# Mutating a nanobody against an Alkalicoccus KTSC domain protein

The target was a KTSC domain-containing protein from Alkalicoccus.

Target sequence: MEWTNLHSGKFQRIGYDAEIKQLHVKLHDGRYIIFYEVRESDYVGMFSSSNMNDYFDTNIRGRFPEEEVYSRSSENEA

Starting nanobody, numbered sequentially along the chain: QVQLVETGGGLVQAGGSLRLSCVASGGSFDIYIMGWFRQAPGKERDFVAGIVILSGSTYYQDSVKGRFTISRDNAKNTVYLQMNSLKPEDTAVYYCKAEARSRRNSGEFEFVWGRGTLVTVSS

Folding the sequences together gives this model.
Amino acid sequence: MEWTNLHSGKFQRIGYDAEIKQLHVKLHDGRYIIFYEVRESDYVGMFSSSNMNDYFDTNIRGRFPEEEVYSRSSENEA
Amino acid sequence: QVQLVETGGGLVQAGGSLRLSCVASGGSFDIYIMGWFRQAPGKERDFVAGIVILSGSTYYQDSVKGRFTISRDNAKNTVYLQMNSLKPEDTAVYYCKAEARSRRNSGEFEFVWGRGTLVTVSS
């Protein structure tokens, strides 16, 4: 079995949905952030950049509407 | 799980051409983006070309536009990199990269790399 390095710097995982133009980012520090109105061409930079952290900080963060998602404990707690 | 295997590397004279292939296998996945990166000795791995599977959109580093062409055969889960007008500065190990999506979790994916294939362009 051949293993490929999945290190992405600060990213634990990322997800993108072109139909609704949402980028979902889960960071290693536990934060979960949704970015809205992200076009496919904006997202492709995450794949193509030599430094995904720098690309994200420069081209995504602060340039699209964003919402930090917290735990869903309110569904199960008073 | 997803495995990428590159072929087609070798030694070629400046001005020549090579065609690289990358085959994705390993069962339970969907591929969203595939592309090529290259790494010369002592340098960082740099993007060369990419293709988005759903839209068919292609993307190229400026230094290879007009010389390199990425294409995909959807039936074979294969991408190709046609490299024309090769220059000594194109000498590098070329890596295939894929963004694979898990079939079990919507929106969840991982990046997968191949082992690389060496391209040497002599003057």
């Amino acid at each position: 079995m051949e293993w490929t390095n999945l290190h992405s710097g600060k990213f634990q995982r990322i997800g993108y949905d072109a139909e609704i133009k949402q980028l979902h980012v889960k960071l290693h520090d536990g934060r979960y952030i949704i970015f809205y109105e992200v076009r496919e061409s904006d997202y492709v930079g995450m794949f193509s950049s030599s430094n995904m952290n720098d690309y994200f900080d420069t081209n995504i963060r602060g340039r699209f509407p964003e919402e930090e998602v917290y735990s869903r404990s309110s569904e199960n707690e008073a | 799980q997803v495995q990428l295997v590159e072929t087609g590397g070798g030694l070629v004279q400046a001005g020549g051409s090579l065609r690289l292939s990358c085959v994705a296998s390993g069962g339970s996945f969907d591929i969203y983006i595939m592309g090529w990166f290259r790494q010369a000795p002592g340098k960082e791995r740099d993007f060369v070309a990419g293709i988005v599977i759903l839209s068919g959109s292609t993307y190229y580093q400026d230094s290879v536009k007009g010389r390199f062409t990425i294409s995909r055969d959807n039936a074979k889960n294969t991408v190709y990199l046609q490299m024309n007008s090769l220059k000594p500065e194109d000498t590098a190990v070329y890596y295939c990269k894929a963004e694979a999506r898990s079939r079990r979790n919507s929106g969840e994916f991982e990046f997968v790399w191949g082992r690389g294939t060496l391209v040497t362009v002599s003057s």

All structures and effects on binding described here were computed from models of the complex, and none was measured.

## Candidate 1: Glu108Gln

For this binder, Glu108Gln was predicted to help binding. The CDR3 glutamate had formed a salt bridge with target Arg13, whereas the glutamine only grazed target Thr4. The pose shifted, and binder Phe109 traded target Gly15 for Leu6. Losing a salt bridge hardly explains a gain, so the new seating may have been responsible. This became the working design.

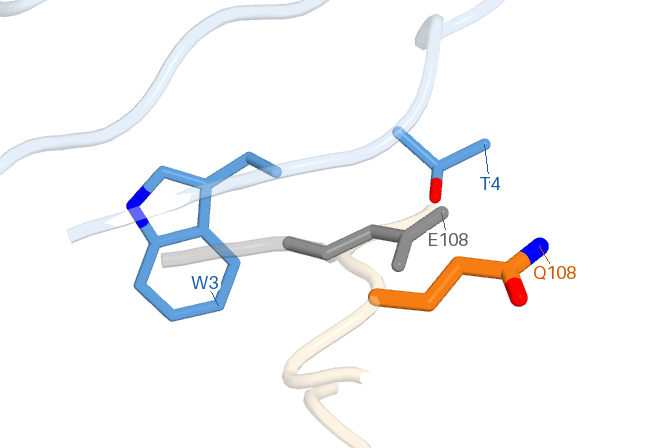
Glu108Gln near target Trp3 and Thr4, with the old binder laid onto the new pose (old side chain gray, new orange, target residues blue). Here and below, any dashes link polar atoms that lie close in one sampled model; the description keeps to bonds found in a majority of the models.

## Candidate 2: Ile33Tyr

Ile33Tyr made the nanobody a far worse binder in the prediction. In CDR1, the isoleucine had rested against target Val44 and Phe47, and with tyrosine the complex could not be modelled reliably. A long aromatic side chain probably could not fit where the compact aliphatic one had. Ile33 stayed.

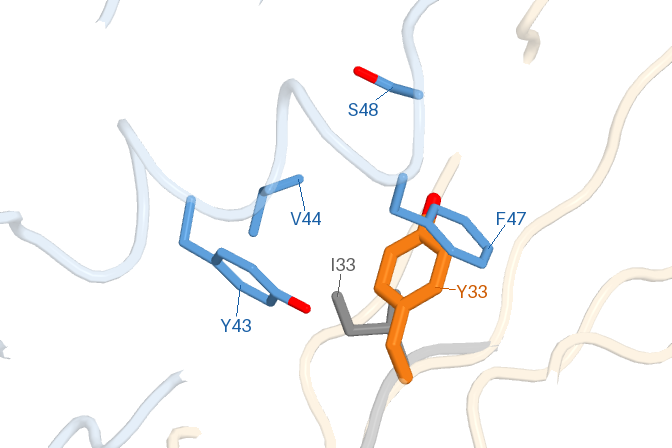
Ile33Tyr laid onto the earlier pose, beside target Tyr43, Val44, Phe47 and Ser48.

## Candidate 3: Tyr59Leu

Placed in the working design, Tyr59Leu seemed unfavorable to predicted binding. The CDR2 tyrosine had hydrogen-bonded to target Glu40 and lain across Ser41 and Val44. Leucine kept only Val44, and as the pose moved, binder Phe37 lost target Phe47. The site apparently suited a ring with a polar tip, so the tyrosine was retained.

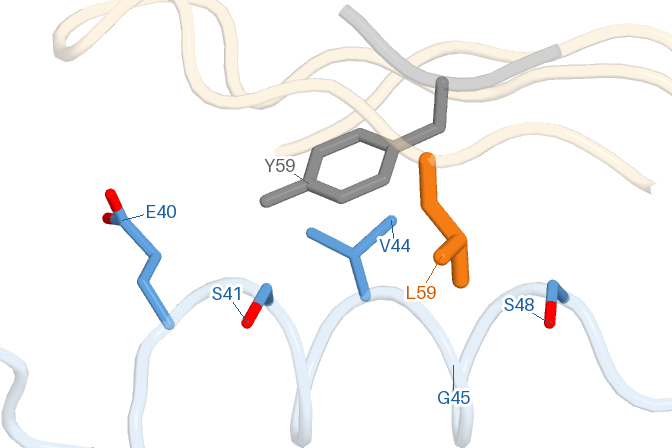
Tyr59Leu with target Glu40, Ser41, Val44 and Ser48.

## Candidate 4: Phe109Tyr

Phe109Tyr was predicted to help binding greatly. The CDR3 phenylalanine had leaned on target Leu6. Tyrosine lay against Glu2 and Thr4 instead, and its backbone hydrogen-bonded to the backbones of target Trp3 and Asn5. Binder Glu99 also gained a hydrogen bond to target Thr4, and binder Arg101 a salt bridge to target Glu2.

The added hydroxyl may have favored this more polar setting, letting the loop pair with the target's N-terminal strand. The mutation was carried forward.

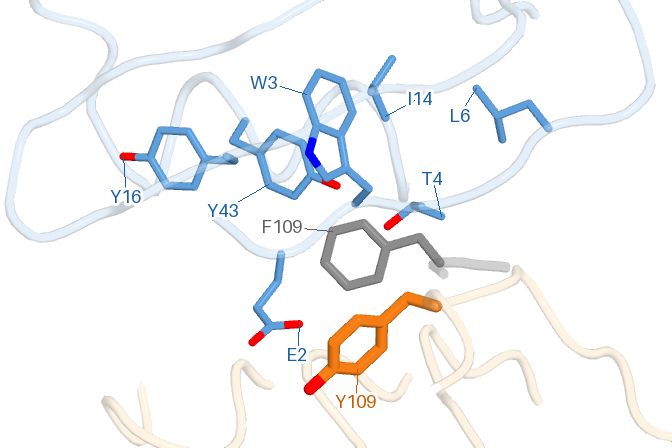
Phe109Tyr with target Glu2, Trp3, Thr4 and Leu6.

## Candidate 5: Leu54Ser

With Leu54Ser, the nanobody was expected to bind about as well as before. Neither side chain at this CDR2 position made a persistent contact with the target, which probably explains why exchanging a hydrophobic residue for a small polar one mattered so little. The working design kept leucine.

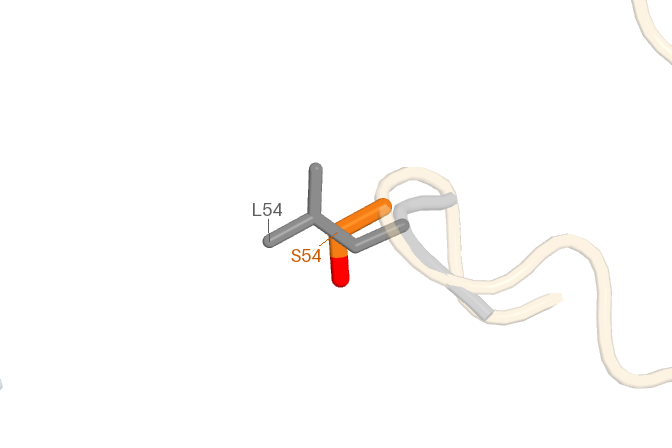
Leu54Ser, with no target residue near enough to draw.

## Candidate 6: Phe29Ile

Phe29Ile appeared favorable to binding in the model. This CDR1 residue had no lasting contact with the target before or after, so the contacts did not explain the gain. An effect on the loop's own packing was possible but unproven. Ile29 joined the working design.

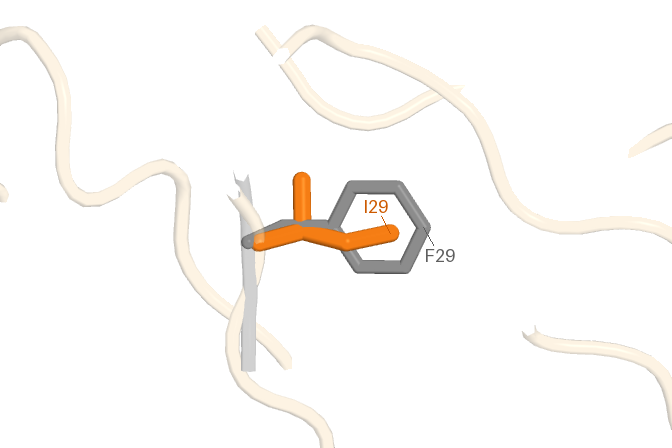
Phe29Ile, with no target residue within drawing range.

## Candidate 7: Tyr32Met/Lys97Phe/Ala98Ile

Together, Tyr32Met/Lys97Phe/Ala98Ile were predicted to hinder binding severely. Binder Tyr32, in CDR1, had packed against target Tyr16 and Tyr43. In CDR3, Lys97 had lain against target Phe47 and hydrogen-bonded to its backbone, while Ala98 just brushed the same residue.

The variant gave no trustworthy complex. Phenylalanine cannot supply the lysine's hydrogen bond, but the damage could not be assigned to any one mutation. All three were dropped.

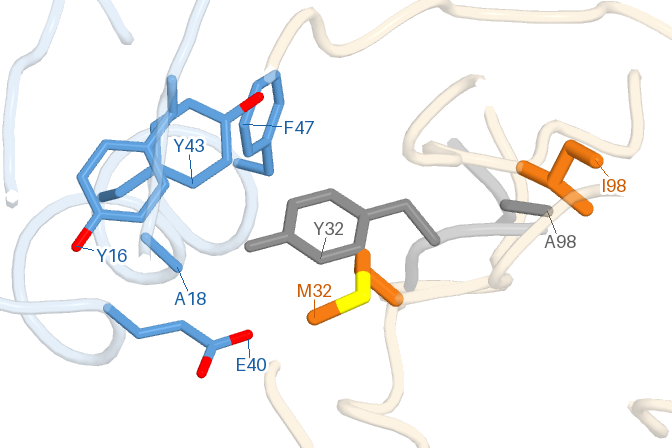
Tyr32Met and Ala98Ile with target Tyr16, Tyr43 and Phe47.

## Candidate 8: Gln108Leu

Gln108Leu left predicted binding essentially unchanged. The glutamine had hydrogen-bonded to target Asn5. Leucine packed against Asn5 and Trp3, while binder Glu110 picked up a hydrogen bond to Asn5. The new contacts plausibly offset the lost one, and the working design kept Gln108.

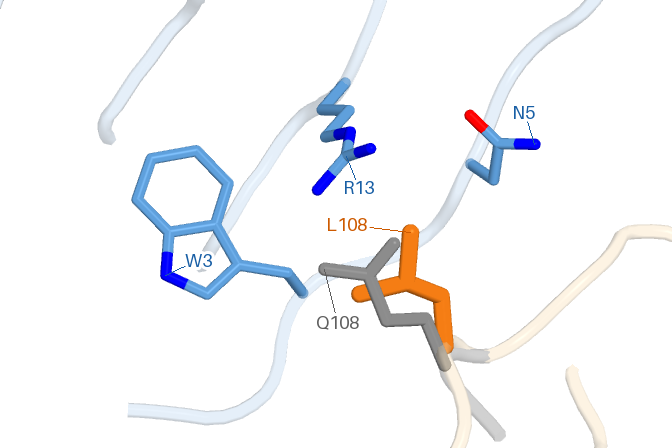
Gln108Leu with target Trp3, Asn5 and Arg13.

## Candidate 9: Ser55Gly

In the model, Ser55Gly seemed inconsequential for binding. The CDR2 serine had hydrogen-bonded to target Glu40, and glycine made no stable contact. Binder Ser57 and Tyr59 also served that carboxylate, which may have made one donor dispensable. The mutation was not adopted.

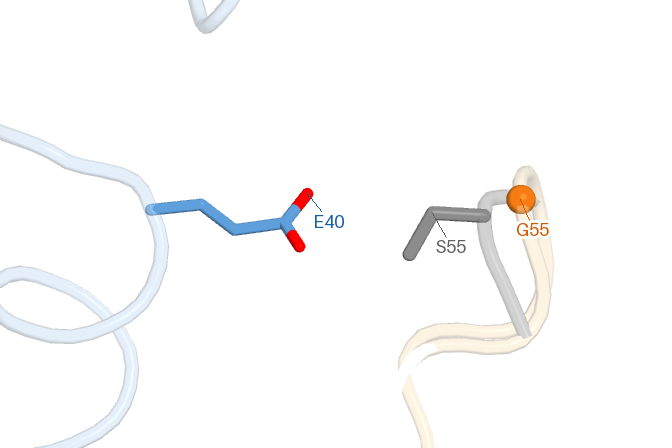
Ser55Gly beside target Glu40.

## Candidate 10: Lys97Trp

For this binder, Lys97Trp was predicted to hinder binding badly. The lysine had both packed against target Phe47 and bonded to its backbone, and with tryptophan no dependable arrangement of the two proteins emerged. A slender, flexible chain ending in an amine could do both jobs, and a rigid indole presumably could not. Lys97 remained.

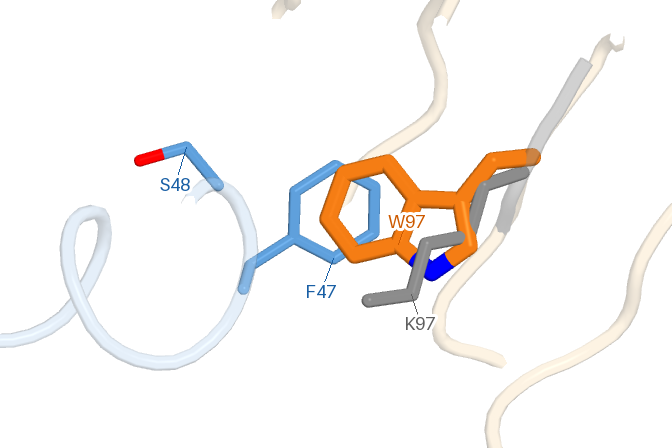
Lys97Trp laid onto the earlier pose, near target Phe47 and Ser48.

## Candidate 11: Gly35Ile/Glu99Ile/Phe111Leu

Gly35Ile/Glu99Ile/Phe111Leu made the modelled binding much worse. In CDR1, Ile35 pressed on target Phe47, which glycine had only skimmed. In CDR3, Ile99 lacked the glutamate's hydrogen bonds to target Thr4 and Tyr43, and Leu111 held target Leu6 and Phe47 but no longer reached Thr4 or Met52.

Binder Ile33, Phe37 and Lys97 all lost their packing against target Phe47. Crowding, lost hydrogen bonds and a smaller hydrophobic side chain could each have contributed, and the set was discarded.

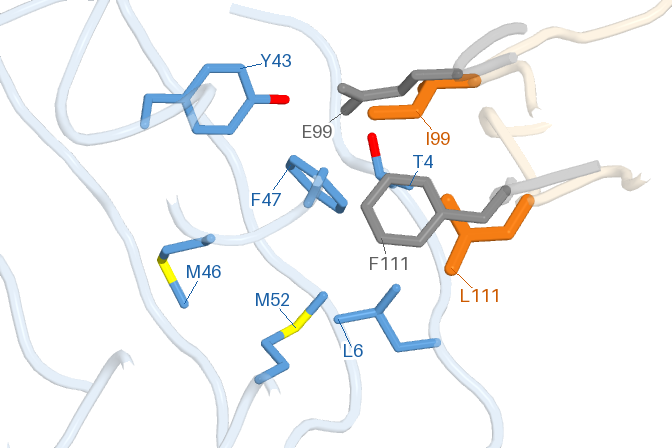
Phe111Leu and Glu99Ile with target Thr4, Leu6, Tyr43, Phe47 and Met52.

## Candidate 12: Tyr32Arg

Tyr32Arg seemed to make little difference to predicted binding. The tyrosine had sat against target Tyr16 and Tyr43. Arginine instead formed a salt bridge with target Glu2 and hydrogen bonds to the Glu2 backbone and to Thr4. Polar contacts apparently compensated for the aromatic packing, and the working design stayed as it was.

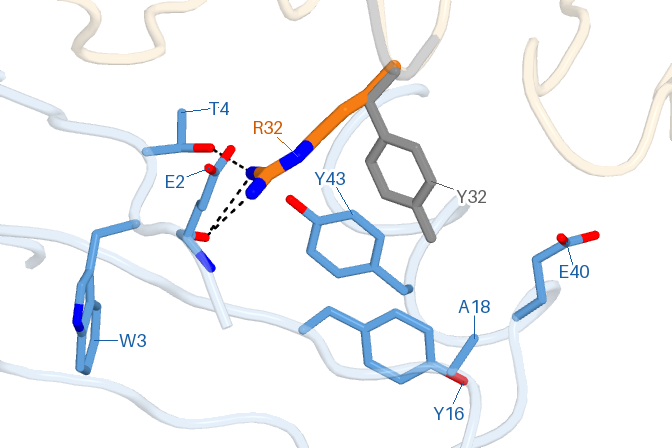
Tyr32Arg with target Glu2, Thr4, Tyr16 and Tyr43.

## Candidate 13: Gly35Tyr

Gly35Tyr was predicted to hinder binding heavily. The glycine had been in faint contact with target Phe47, and the tyrosine variant could not be placed on the target with any certainty. Glycine probably mattered for the room it left the target's ring, which would also fit the disturbed packing seen in the candidate carrying Ile35. Gly35 was kept.

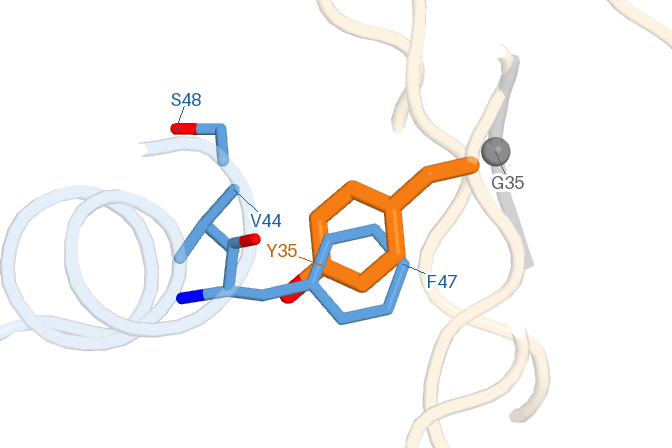
Gly35Tyr laid onto the earlier pose, facing target Val44, Phe47 and Ser48.

## Candidate 14: Glu99Pro

With Glu99Pro, the nanobody was expected to bind far worse. The glutamate had hydrogen-bonded to target Thr4 and Tyr43 and touched Phe47, linking the target's strand and helix. Proline yielded no credible complex. Like isoleucine, it could not make those side-chain bonds, and it may also have distorted the CDR3 backbone. Glu99 stayed.

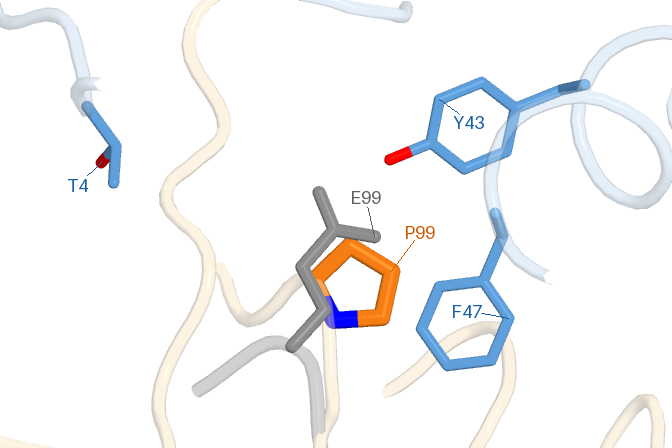
Glu99Pro with target Thr4, Tyr43 and Phe47.

## Candidate 15: Ser28Glu/Gly107Pro/Gln108Leu

Added to the working design, Ser28Glu/Gly107Pro/Gln108Leu appeared favorable to predicted binding. Position 28, in CDR1, had no consistent target contact either way. In CDR3, Pro107 lightly touched target Glu2 and Trp3, where glycine had made no steady contact. Leu108 packed against target Trp3, Asn5 and Arg13, and binder Glu110 again took over the hydrogen bond to Asn5.

Gln108Leu alone had been neutral, so the gain probably needed at least one of its companions. Proline may have stiffened the loop, but its effect was not isolated. All three were carried forward.

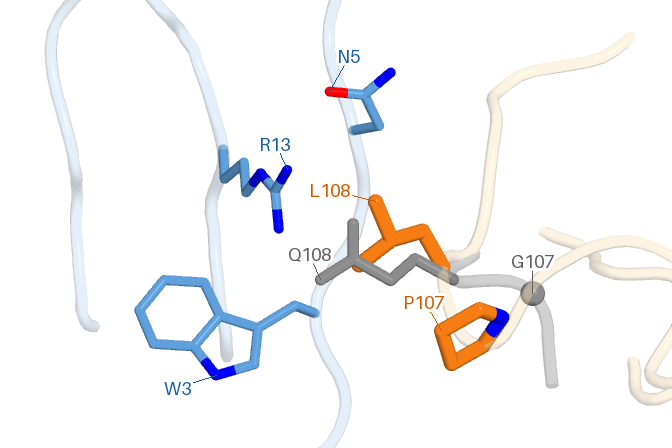
Gln108Leu and Gly107Pro with target Trp3, Asn5 and Arg13.

## Candidate 16: Tyr59Ser/Leu108Phe/Phe111Pro

Tyr59Ser/Leu108Phe/Phe111Pro was predicted to hinder binding greatly. Ser59 lost the hydrogen bond to target Glu40 and only grazed Val44 and Ser48. Pro111 touched target His7 in place of Thr4, Leu6, Phe47 and Met52. In a shifted pose, Phe108 lay against target Arg13, Ile14, His24, Lys26 and Tyr32.

Binder Lys97 and Glu99 also lost their hydrogen bonds to target Phe47 and Thr4, respectively. The new contacts apparently could not replace the old ones, though no single mutation could be blamed. None was kept.

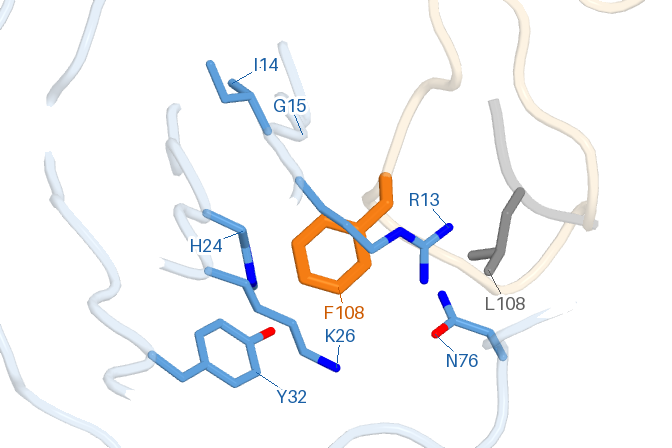
Leu108Phe among target Arg13, Ile14, His24, Lys26 and Tyr32, with the old binder laid onto the new pose.

## Candidate 17: Tyr59Trp

Tyr59Trp made the nanobody bind much worse in the model. Tryptophan kept target Val44, reached Phe47 and hydrogen-bonded to Ser48, but gave up the tyrosine's contacts with Glu40 and Ser41. Binder Ser57 also lost its bond to Glu40, although binder Tyr32 gained one.

Leucine, serine and tryptophan had all forfeited this position's bond to Glu40, suggesting that it needed the tyrosine's particular reach and hydroxyl. Tyr59 was retained.

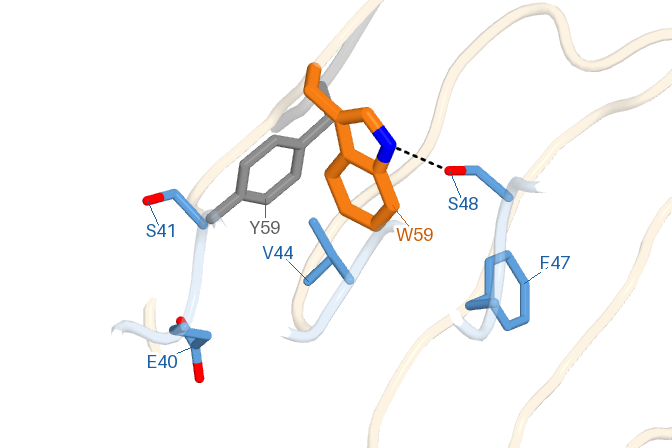
Tyr59Trp with target Glu40, Ser41, Val44, Phe47 and Ser48.

## Candidate 18: Phe111Ser

Phe111Ser seemed strongly unfavorable to predicted binding. The phenylalanine had nestled among target Thr4, Leu6, Phe47 and Met52, whereas serine merely brushed Trp3. The pose moved, breaking the bonds from binder Ser55 and Ser57 to target Glu40 and from binder Glu99 to target Thr4. The ring probably anchored the whole arrangement, consistent with the poor candidates carrying leucine or proline here. Phe111 stayed.

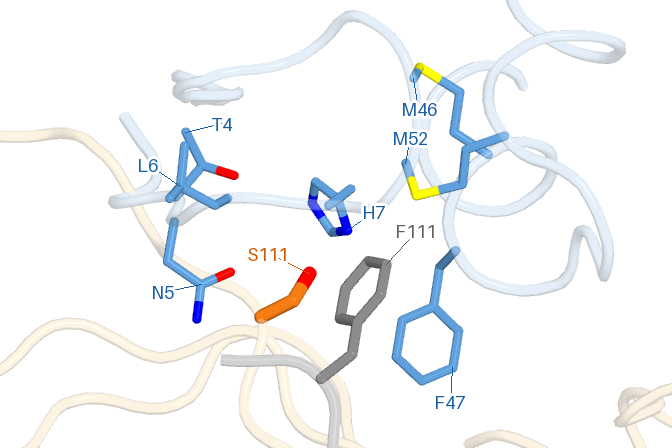
Phe111Ser with target Thr4, Leu6, Phe47 and Met52.

## The final design and what the target wants

Candidate 15 was the best overall, with a confidently modelled interface and far better predicted binding than the start. It differed from the starting nanobody by Ser28Glu/Phe29Ile/Gly107Pro/Glu108Leu/Phe109Tyr.

Final sequence: QVQLVETGGGLVQAGGSLRLSCVASGGEIDIYIMGWFRQAPGKERDFVAGIVILSGSTYYQDSVKGRFTISRDNAKNTVYLQMNSLKPEDTAVYYCKAEARSRRNSPLYEFVWGRGTLVTVSS

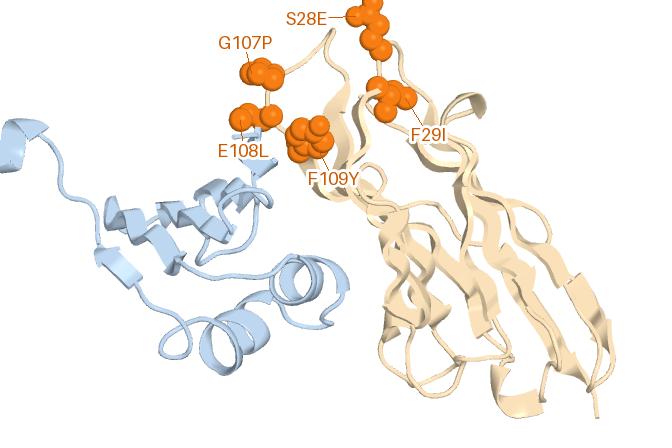
The final complex, with the target pale blue, the binder pale orange and the side chains that differ from the start as orange spheres.

The predictions favored a close fit around target Phe47. On the binder, that meant a compact hydrophobic residue at 33, glycine at 35, a lysine at 97 to reach the target backbone, and a phenylalanine at 111 that also met target Leu6 and Met52. Framework Phe37 completed this packing but was never varied.

They also favored well-placed polar groups: binder Tyr59 bonding to target Glu40, and binder Glu99 bridging target Thr4 and Tyr43. Tyrosine at binder position 109 gave the largest predicted gain, accompanied by backbone pairing with the target's N-terminal strand. Binder positions 32, 54, 55 and 108 tolerated the single changes tried, and Ile29 was preferred for reasons the contacts did not reveal.

The changes to avoid, by these models, were bulky aromatics at binder positions 33, 35 and 97, proline at 99, a small side chain at 111, and the loss of tyrosine at 59.